User: Which surface of bacterial thioredoxin does this 69-residue minibinder cover?

Target: MNQVKPLEITDDEFSSLVLGAQGIAVVDFWAPWCGPCLTMAPVLEAFALENAGRVRVFKLDVDQNPKTAEKYDIQSIPTLVFFKDGVLAEIHVGTLSAESLRQRLAALTED

Starting binder: EEEEEEEEEEELEELLPAAYRMLRRMRRASGQDLTLVSAGIRRDSRGRKFNYFVFRLDDGSFFVFMVRR

Structure prediction before any mutation:
Amino acid sequence: MNQVKPLEITDDEFSSLVLGAQGIAVVDFWAPWCGPCLTMAPVLEAFALENAGRVRVFKLDVDQNPKTAEKYDIQSIPTLVFFKDGVLAEIHVGTLSAESLRQRLAALTED
Amino acid sequence: EEEEEEEEEEELEELLPAAYRMLRRMRRASGQDLTLVSAGIRRDSRGRKFNYFVFRLDDGSFFVFMVRR
């Protein structure tokens, strides 16, 4: 199934959907009470739609999924973590613009 | 009931000085002009309290930093 919007995932799903998959993935570590995180939602929705088939976009609620948040030592949110072929490529703390997301996707696609 | 309210009031009174100390530390470490937007106390899904601090960076991006206790 081709993802056209961000998919919410859990601690139990993280390994298979992110680490065990090929291609480029972006995981948004967030929380529903986090104002900055809420500003990222429409940006990521547009990004996922615009790049369907090129990138998989996930969201992980750090309050409900502490195991994955602890694994990546998430102390700030939003934190966007980029994977290529299941391997960690970049960790970015804070909000990102649509342009910044496109630039990161382009760089990972070239590698 | 009244003991819980006094403890919460004390925690909130300590929060603002802690936020400004954290702001100074982060400005020093990053060299960036960070703005403290807000701060508060929340519990995680397991009932553990943490402080949170909302910062905005020079480029208009922002984030929430979370500290246990």

Expert: It covers the target's Trp33, Cys34 and Pro36, the loop from Gln75 to Ile77, and patches at Asp63 and Val93 to Thr95. The binder's third strand makes backbone hydrogen bonds to target Gln75, Ile77 and Thr95. All structures and binding effects here are computed estimates, not measurements.

User: Call the best design so far the template. Binder Arg42 and Tyr52, on the first and second strands, pack against target Trp33. Is Arg42Glu + Tyr52Gly predicted to be a poorer binder?

Expert: Yes, far poorer, with no reliable placement on the target. Glycine may loosen the strand, or the charge reversal may hurt.

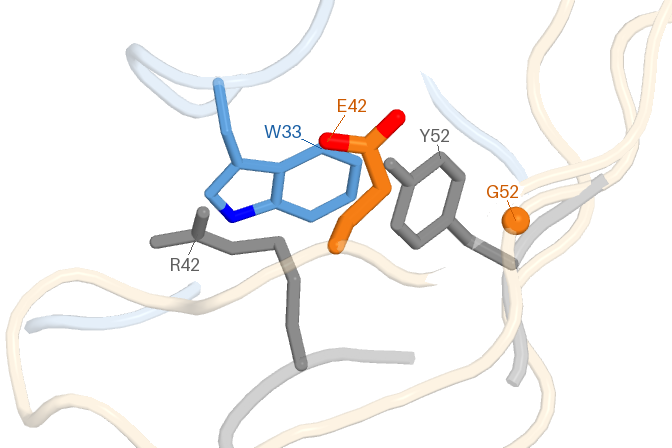
Arg42Glu + Tyr52Gly by Trp33, with old side chains gray, new ones orange and target residues blue. In every panel, a dashed line is a polar contact in that particular model; the discussion ignores those that don't recur across predictions.

User: Third-strand Phe62 touches target Pro36 and Thr39, and its backbone bonds to Thr95. Does predicted binding survive Phe62Gln intact?

Expert: Yes, and it improves, making this the template. Gln62 gives up Thr39 but keeps the rest. A polar side chain may suit this spot, though the contacts don't explain the gain.

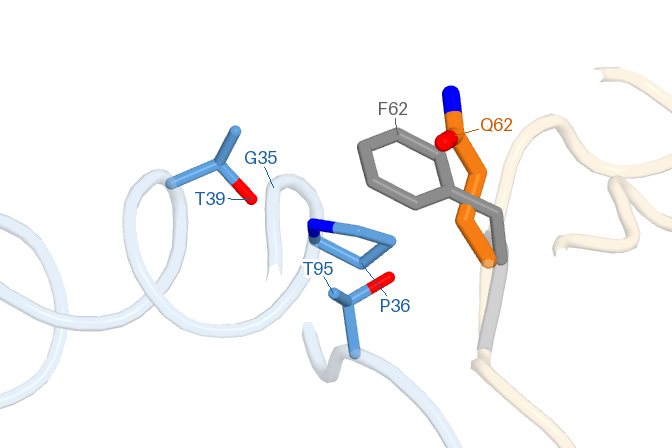
Phe62Gln with target Gly35, Pro36, Thr39 and Thr95.

User: Second-strand Phe50 rests on target Trp33. Is Phe50Tyr a stronger or weaker binder in the model?

Expert: Weaker. Tyr50 keeps Trp33 and hydrogen-bonds to target Asp63, which also gains a salt bridge from binder Arg42. But binder Gln62 loses its bonds to Thr95, and binder Val54 leaves Pro36. The hydroxyl may pull the binder toward one end of the site.

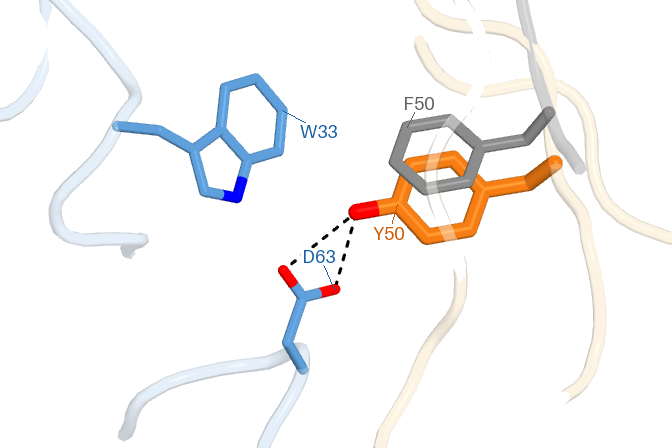
Phe50Tyr with target Trp33 and Asp63.

User: Third-strand Met66 packs on target Trp33, Gln75, Ser76 and Ile77, with a backbone bond to Gln75. Does Arg42Lys + Met66Arg leave predicted binding unchanged?

Expert: No, it goes down. Both new residues touch Trp33, and Arg66 forms a salt bridge with target Asp63 but abandons the Gln75 loop. The charge pair probably cannot replace that packing and backbone bond, though Lys42 may share the blame.

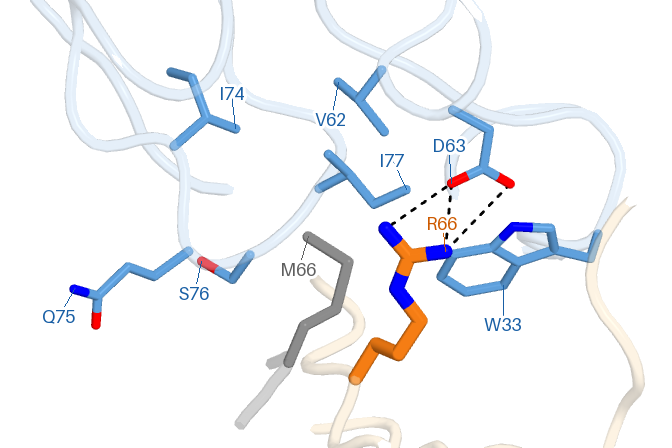
Met66Arg with target Trp33, Asp63 and Ile74 to Ile77.

User: Third-strand Phe63 lies against target Val93. How should Arg42His + Phe63Trp rank against the template?

Expert: Far below it in predicted binding. His42 hydrogen-bonds to target Trp33 and Asp63, while Trp63 touches Ser76 as well as Val93. These added contacts leave the drop unexplained.

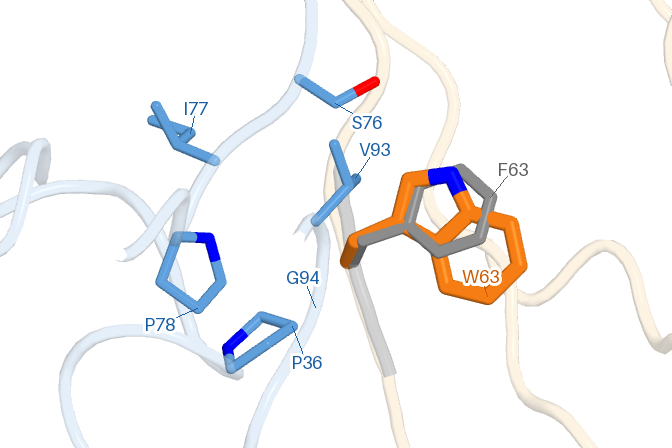
Phe63Trp with target Ser76, Pro78 and Val93.

User: Third-strand Ser61 grazes target Thr95. Would Ser61Gln + Met66Arg, which also replaces the methionine on the Gln75 loop, make the binder better?

Expert: Probably not; it looks far worse, and its position becomes uncertain. Both Arg66 variants fall, which casts suspicion on that swap without isolating it.

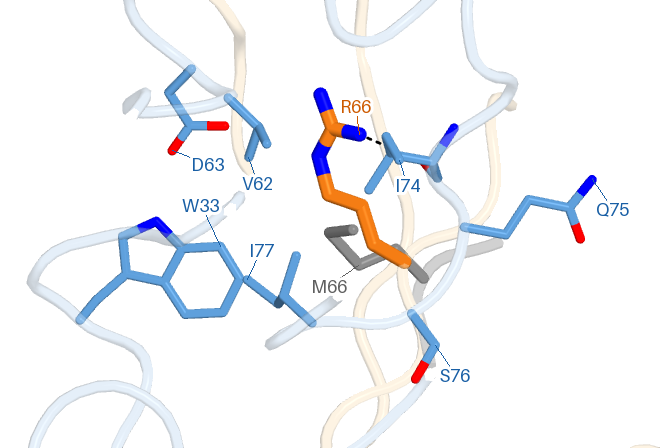
Met66Arg with target Trp33, Asp63 and Ile74 to Ile77.

User: Tyr52Met + Met66Thr changes two binder residues touching target Trp33. Is it a poorer binder in the model?

Expert: Yes, much poorer, with no dependable pose. Short, branched threonine may be unable to span Trp33 and the Gln75 loop as methionine does.

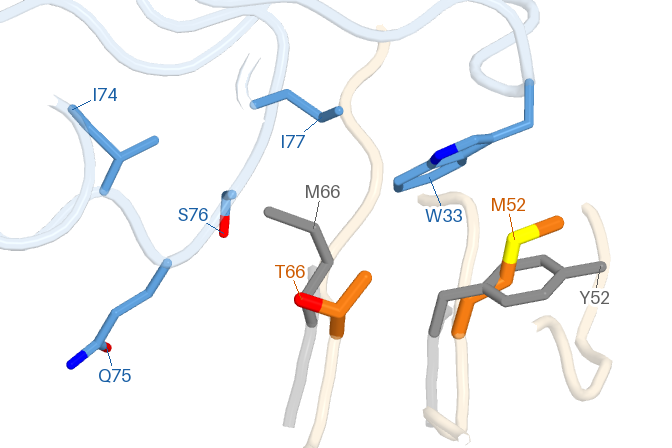
Tyr52Met + Met66Thr with target Trp33 and Ile74 to Ile77.

User: Ser45, in a binder loop, hydrogen-bonds to target Asp63's backbone. Does predicted binding survive Arg42Asn + Ser45Ala intact?

Expert: No, it weakens. Asn42 still meets Trp33, but Ala45 only brushes target Asp63 and Gln64. The missing hydroxyl or the shorter reach at 42 could be responsible.

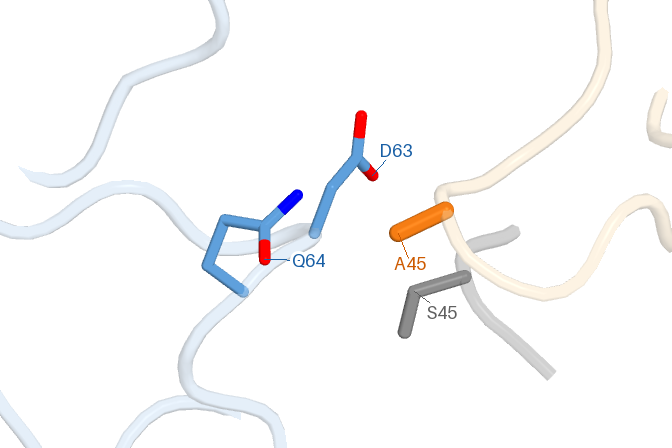
Ser45Ala with target Asp63 and Gln64.

User: Phe50Met + Tyr52Phe alters two rings lying on target Trp33. Is predicted binding stronger or weaker?

Expert: Weaker. Both replacements still touch Trp33, but flexible methionine may fit its flat indole less well than phenylalanine does.

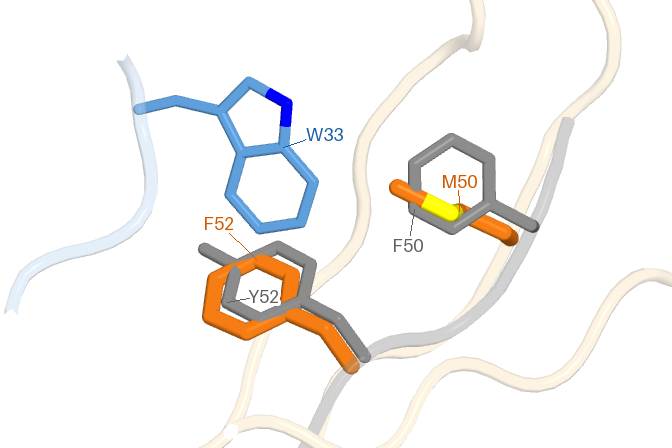
Phe50Met + Tyr52Phe with target Trp33.

User: Third-strand Phe65 packs on target Gln75, and Ser61 skims Thr95. Does Ser61Ala + Phe65His leave computed binding unchanged?

Expert: No, it goes up, and both swaps enter the template. Ala61 still only skims Thr95. His65 keeps the packing and adds hydrogen bonds to Ser76 and the Gln75 backbone. A polar ring plausibly suits this polar loop, though neither swap is tested alone.

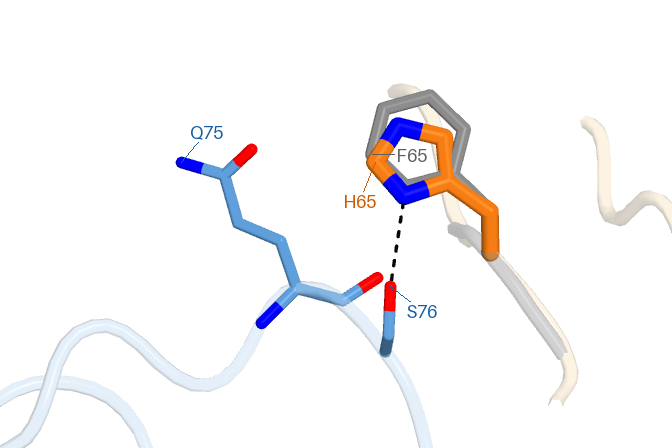
Phe65His with target Gln75 and Ser76.

User: Third-strand Val64 touches target Trp33, Cys34 and Pro36, and its backbone bonds to Ile77. Where should Tyr52Ala + Val64Ala rank?

Expert: About level with the template in predicted binding, so the template stays. Both alanines touch Trp33, and Ala64 keeps its backbone bond while losing Cys34 and Pro36. Either that packing is dispensable or the swaps offset each other.

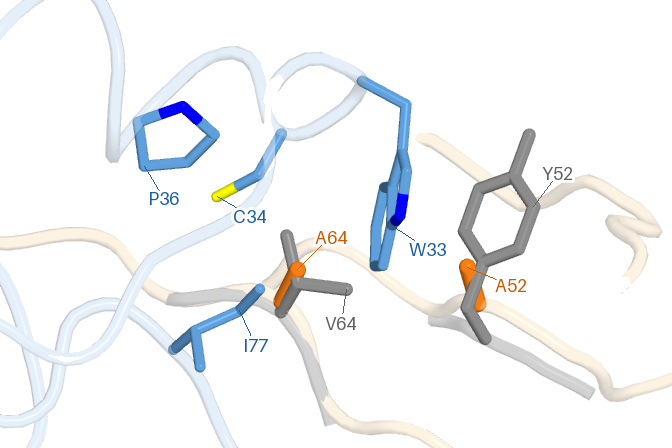
Tyr52Ala + Val64Ala with target Trp33, Cys34, Pro36 and Ile77.

User: Would Ala61Ser + Met66Glu, beside target Thr95 and the Gln75 loop respectively, make the binder better?

Expert: Probably not; it looks much worse and cannot be docked reliably. Serine at 61 is tolerated in earlier templates, so the likelier cause is a charge placed against target Trp33 and Ile77.

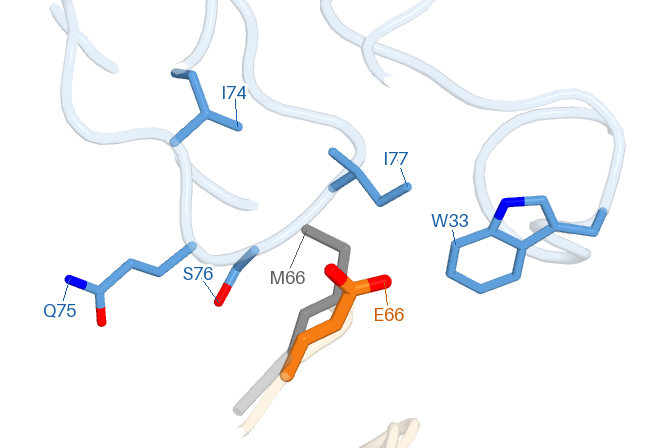
Met66Glu laid onto the template's pose, with target Trp33 and Ile74 to Ile77.

User: Glu1, at the binder's tip, has no lasting target contact, while Tyr52 lies on Trp33. Is Glu1Gln + Tyr52Ala predicted to bind more poorly?

Expert: No, better, and it becomes the template. Gln1 makes no steady contact either, and Ala52 hardly reaches Trp33. The tyrosine ring appears unnecessary, but the contacts don't account for the improvement.

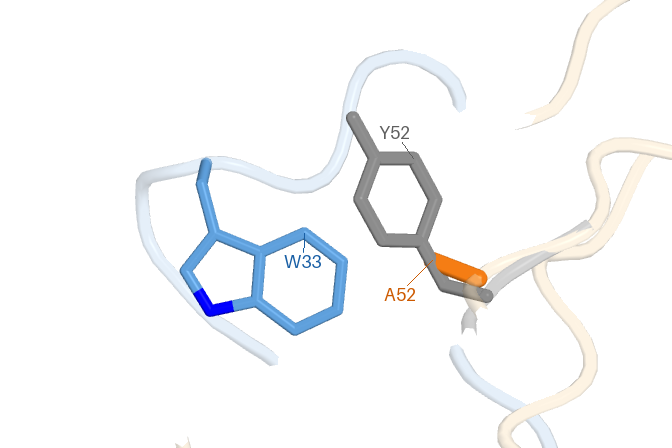
Tyr52Ala with target Trp33.

User: Ser45 now only grazes target Asp63, and Met66 still spans Trp33 and the Gln75 loop. Does modelled binding survive Ser45Asp + Met66His intact?

Expert: No, it weakens sharply, leaving no convincing pose. Asp45 may repel target Asp63, and a rigid histidine may fit methionine's space badly.

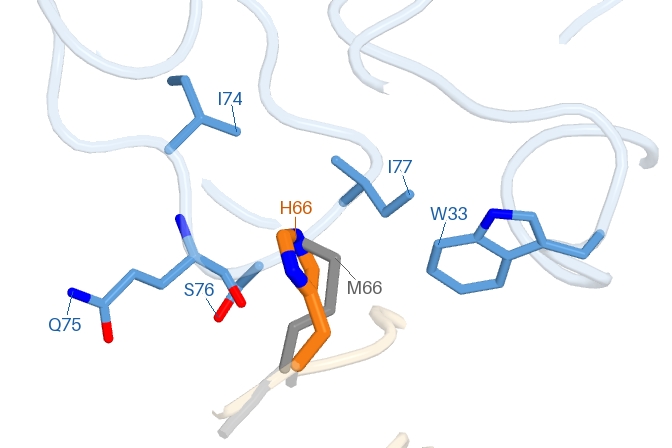
Met66His with target Trp33 and Ile74 to Ile77.

User: Phe50Leu alone removes a ring from target Trp33. Is predicted binding stronger or weaker?

Expert: Weaker. Leu50 holds no steady contact, although binder Ser45 settles against target Asp63. Hydrophobicity alone seems insufficient at 50.

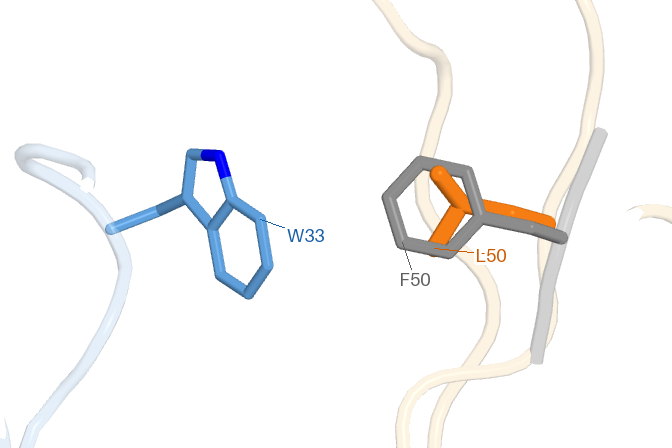
Phe50Leu with target Trp33.

User: Does Arg42Gln + Phe50Leu, both at target Trp33, leave computed binding unchanged?

Expert: No, it goes down. Here both new residues touch Trp33, so mere contact apparently cannot substitute for the original side chains.

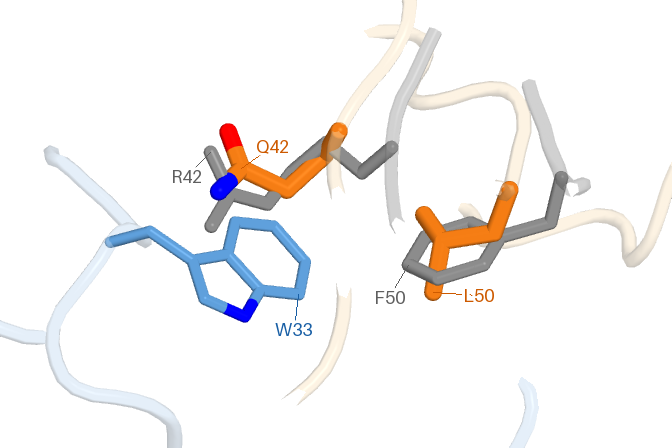
Arg42Gln + Phe50Leu with target Trp33.

User: Gln62 sits against target Pro36 and Thr95, and Met66 against Trp33 and the Gln75 loop. How should Gln62Leu + Met66Ser rank?

Expert: Far below the template in the predictions, with no trustworthy placement. Serine probably leaves methionine's space empty, and leucine removes a favorable glutamine.

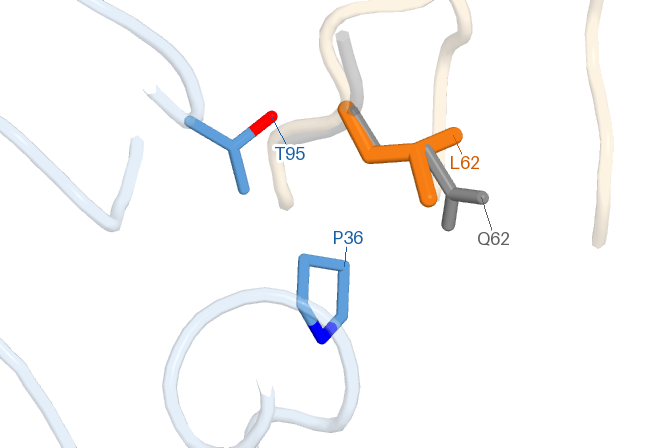
Gln62Leu with target Pro36 and Thr95.

User: Would Arg42Ile alone, against target Trp33, make the binder better?

Expert: Probably not; it looks worse. Ile42 touches Trp33, but binder Phe50 loses its contact there. Arginine's long, flat-ended side chain may both suit the indole and help position Phe50.

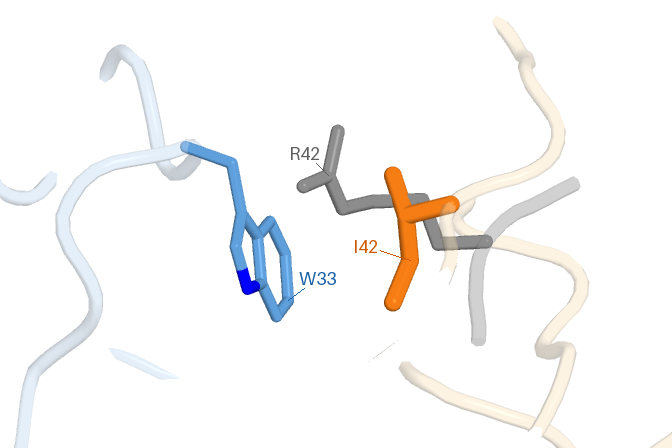
Arg42Ile with target Trp33.

User: Ser45 brushes target Asp63, and second-strand Leu57 has no steady target contact. Is Ser45Leu + Leu57Tyr a poorer binder in the model?

Expert: No, a better one, and both swaps are kept. Leu45 packs on target Asp63 and Gln64, while Tyr57 just reaches Val93. The larger side chains may extend the covered surface, though their separate shares are unknown.

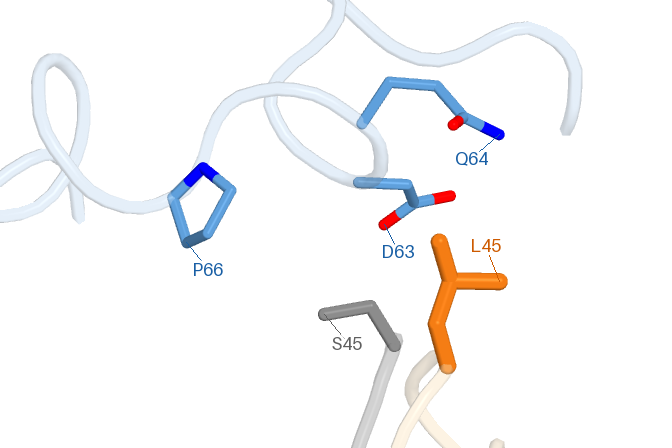
Ser45Leu with target Asp63, Gln64 and Pro66.

User: Which design is best overall?

Expert: That last variant, carrying Glu1Gln + Ser45Leu + Tyr52Ala + Leu57Tyr + Ser61Ala + Phe62Gln + Phe65His. It is predicted to bind far better than the start, with a confidently modelled interface.

Final binder: QEEEEEEEEEELEELLPAAYRMLRRMRRASGQDLTLVSAGIRRDLRGRKFNAFVFRYDDGAQFVHMVRR

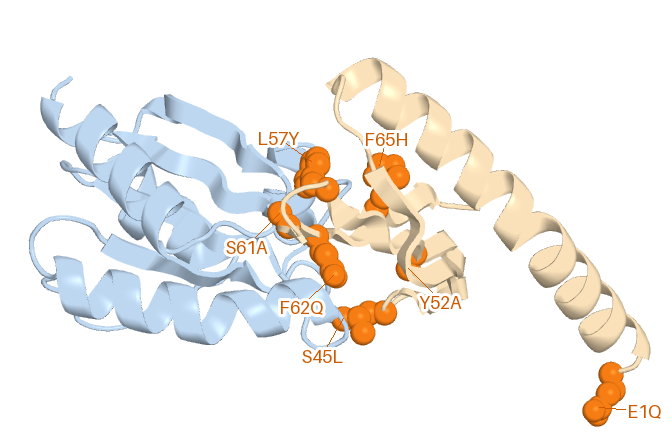
The final complex, target pale blue and binder pale orange, with changed side chains as orange spheres.

User: What does this target want from a binder?

Expert: The predictions favor a strand whose backbone bonds to target Thr95, Ile77 and Gln75 through binder positions 62, 64 and 66. Along it, they favor glutamine at 62, phenylalanine at 63 against target Val93, a small hydrophobic residue at 64, and a hydrogen-bonding histidine at 65. Methionine at 66 looks especially important: every variant replacing it falls, though always with a second swap.

Around target Trp33, they favor Arg42 and Phe50, while alanine suffices at 52. Leucine at 45, introduced together with Tyr57, suits the patch at target Asp63 and Gln64.

They argue against charged or short polar residues at 66, against replacing Arg42 or Phe50, and against gaining polar contacts to target Asp63 at the cost of the strand's backbone bonds.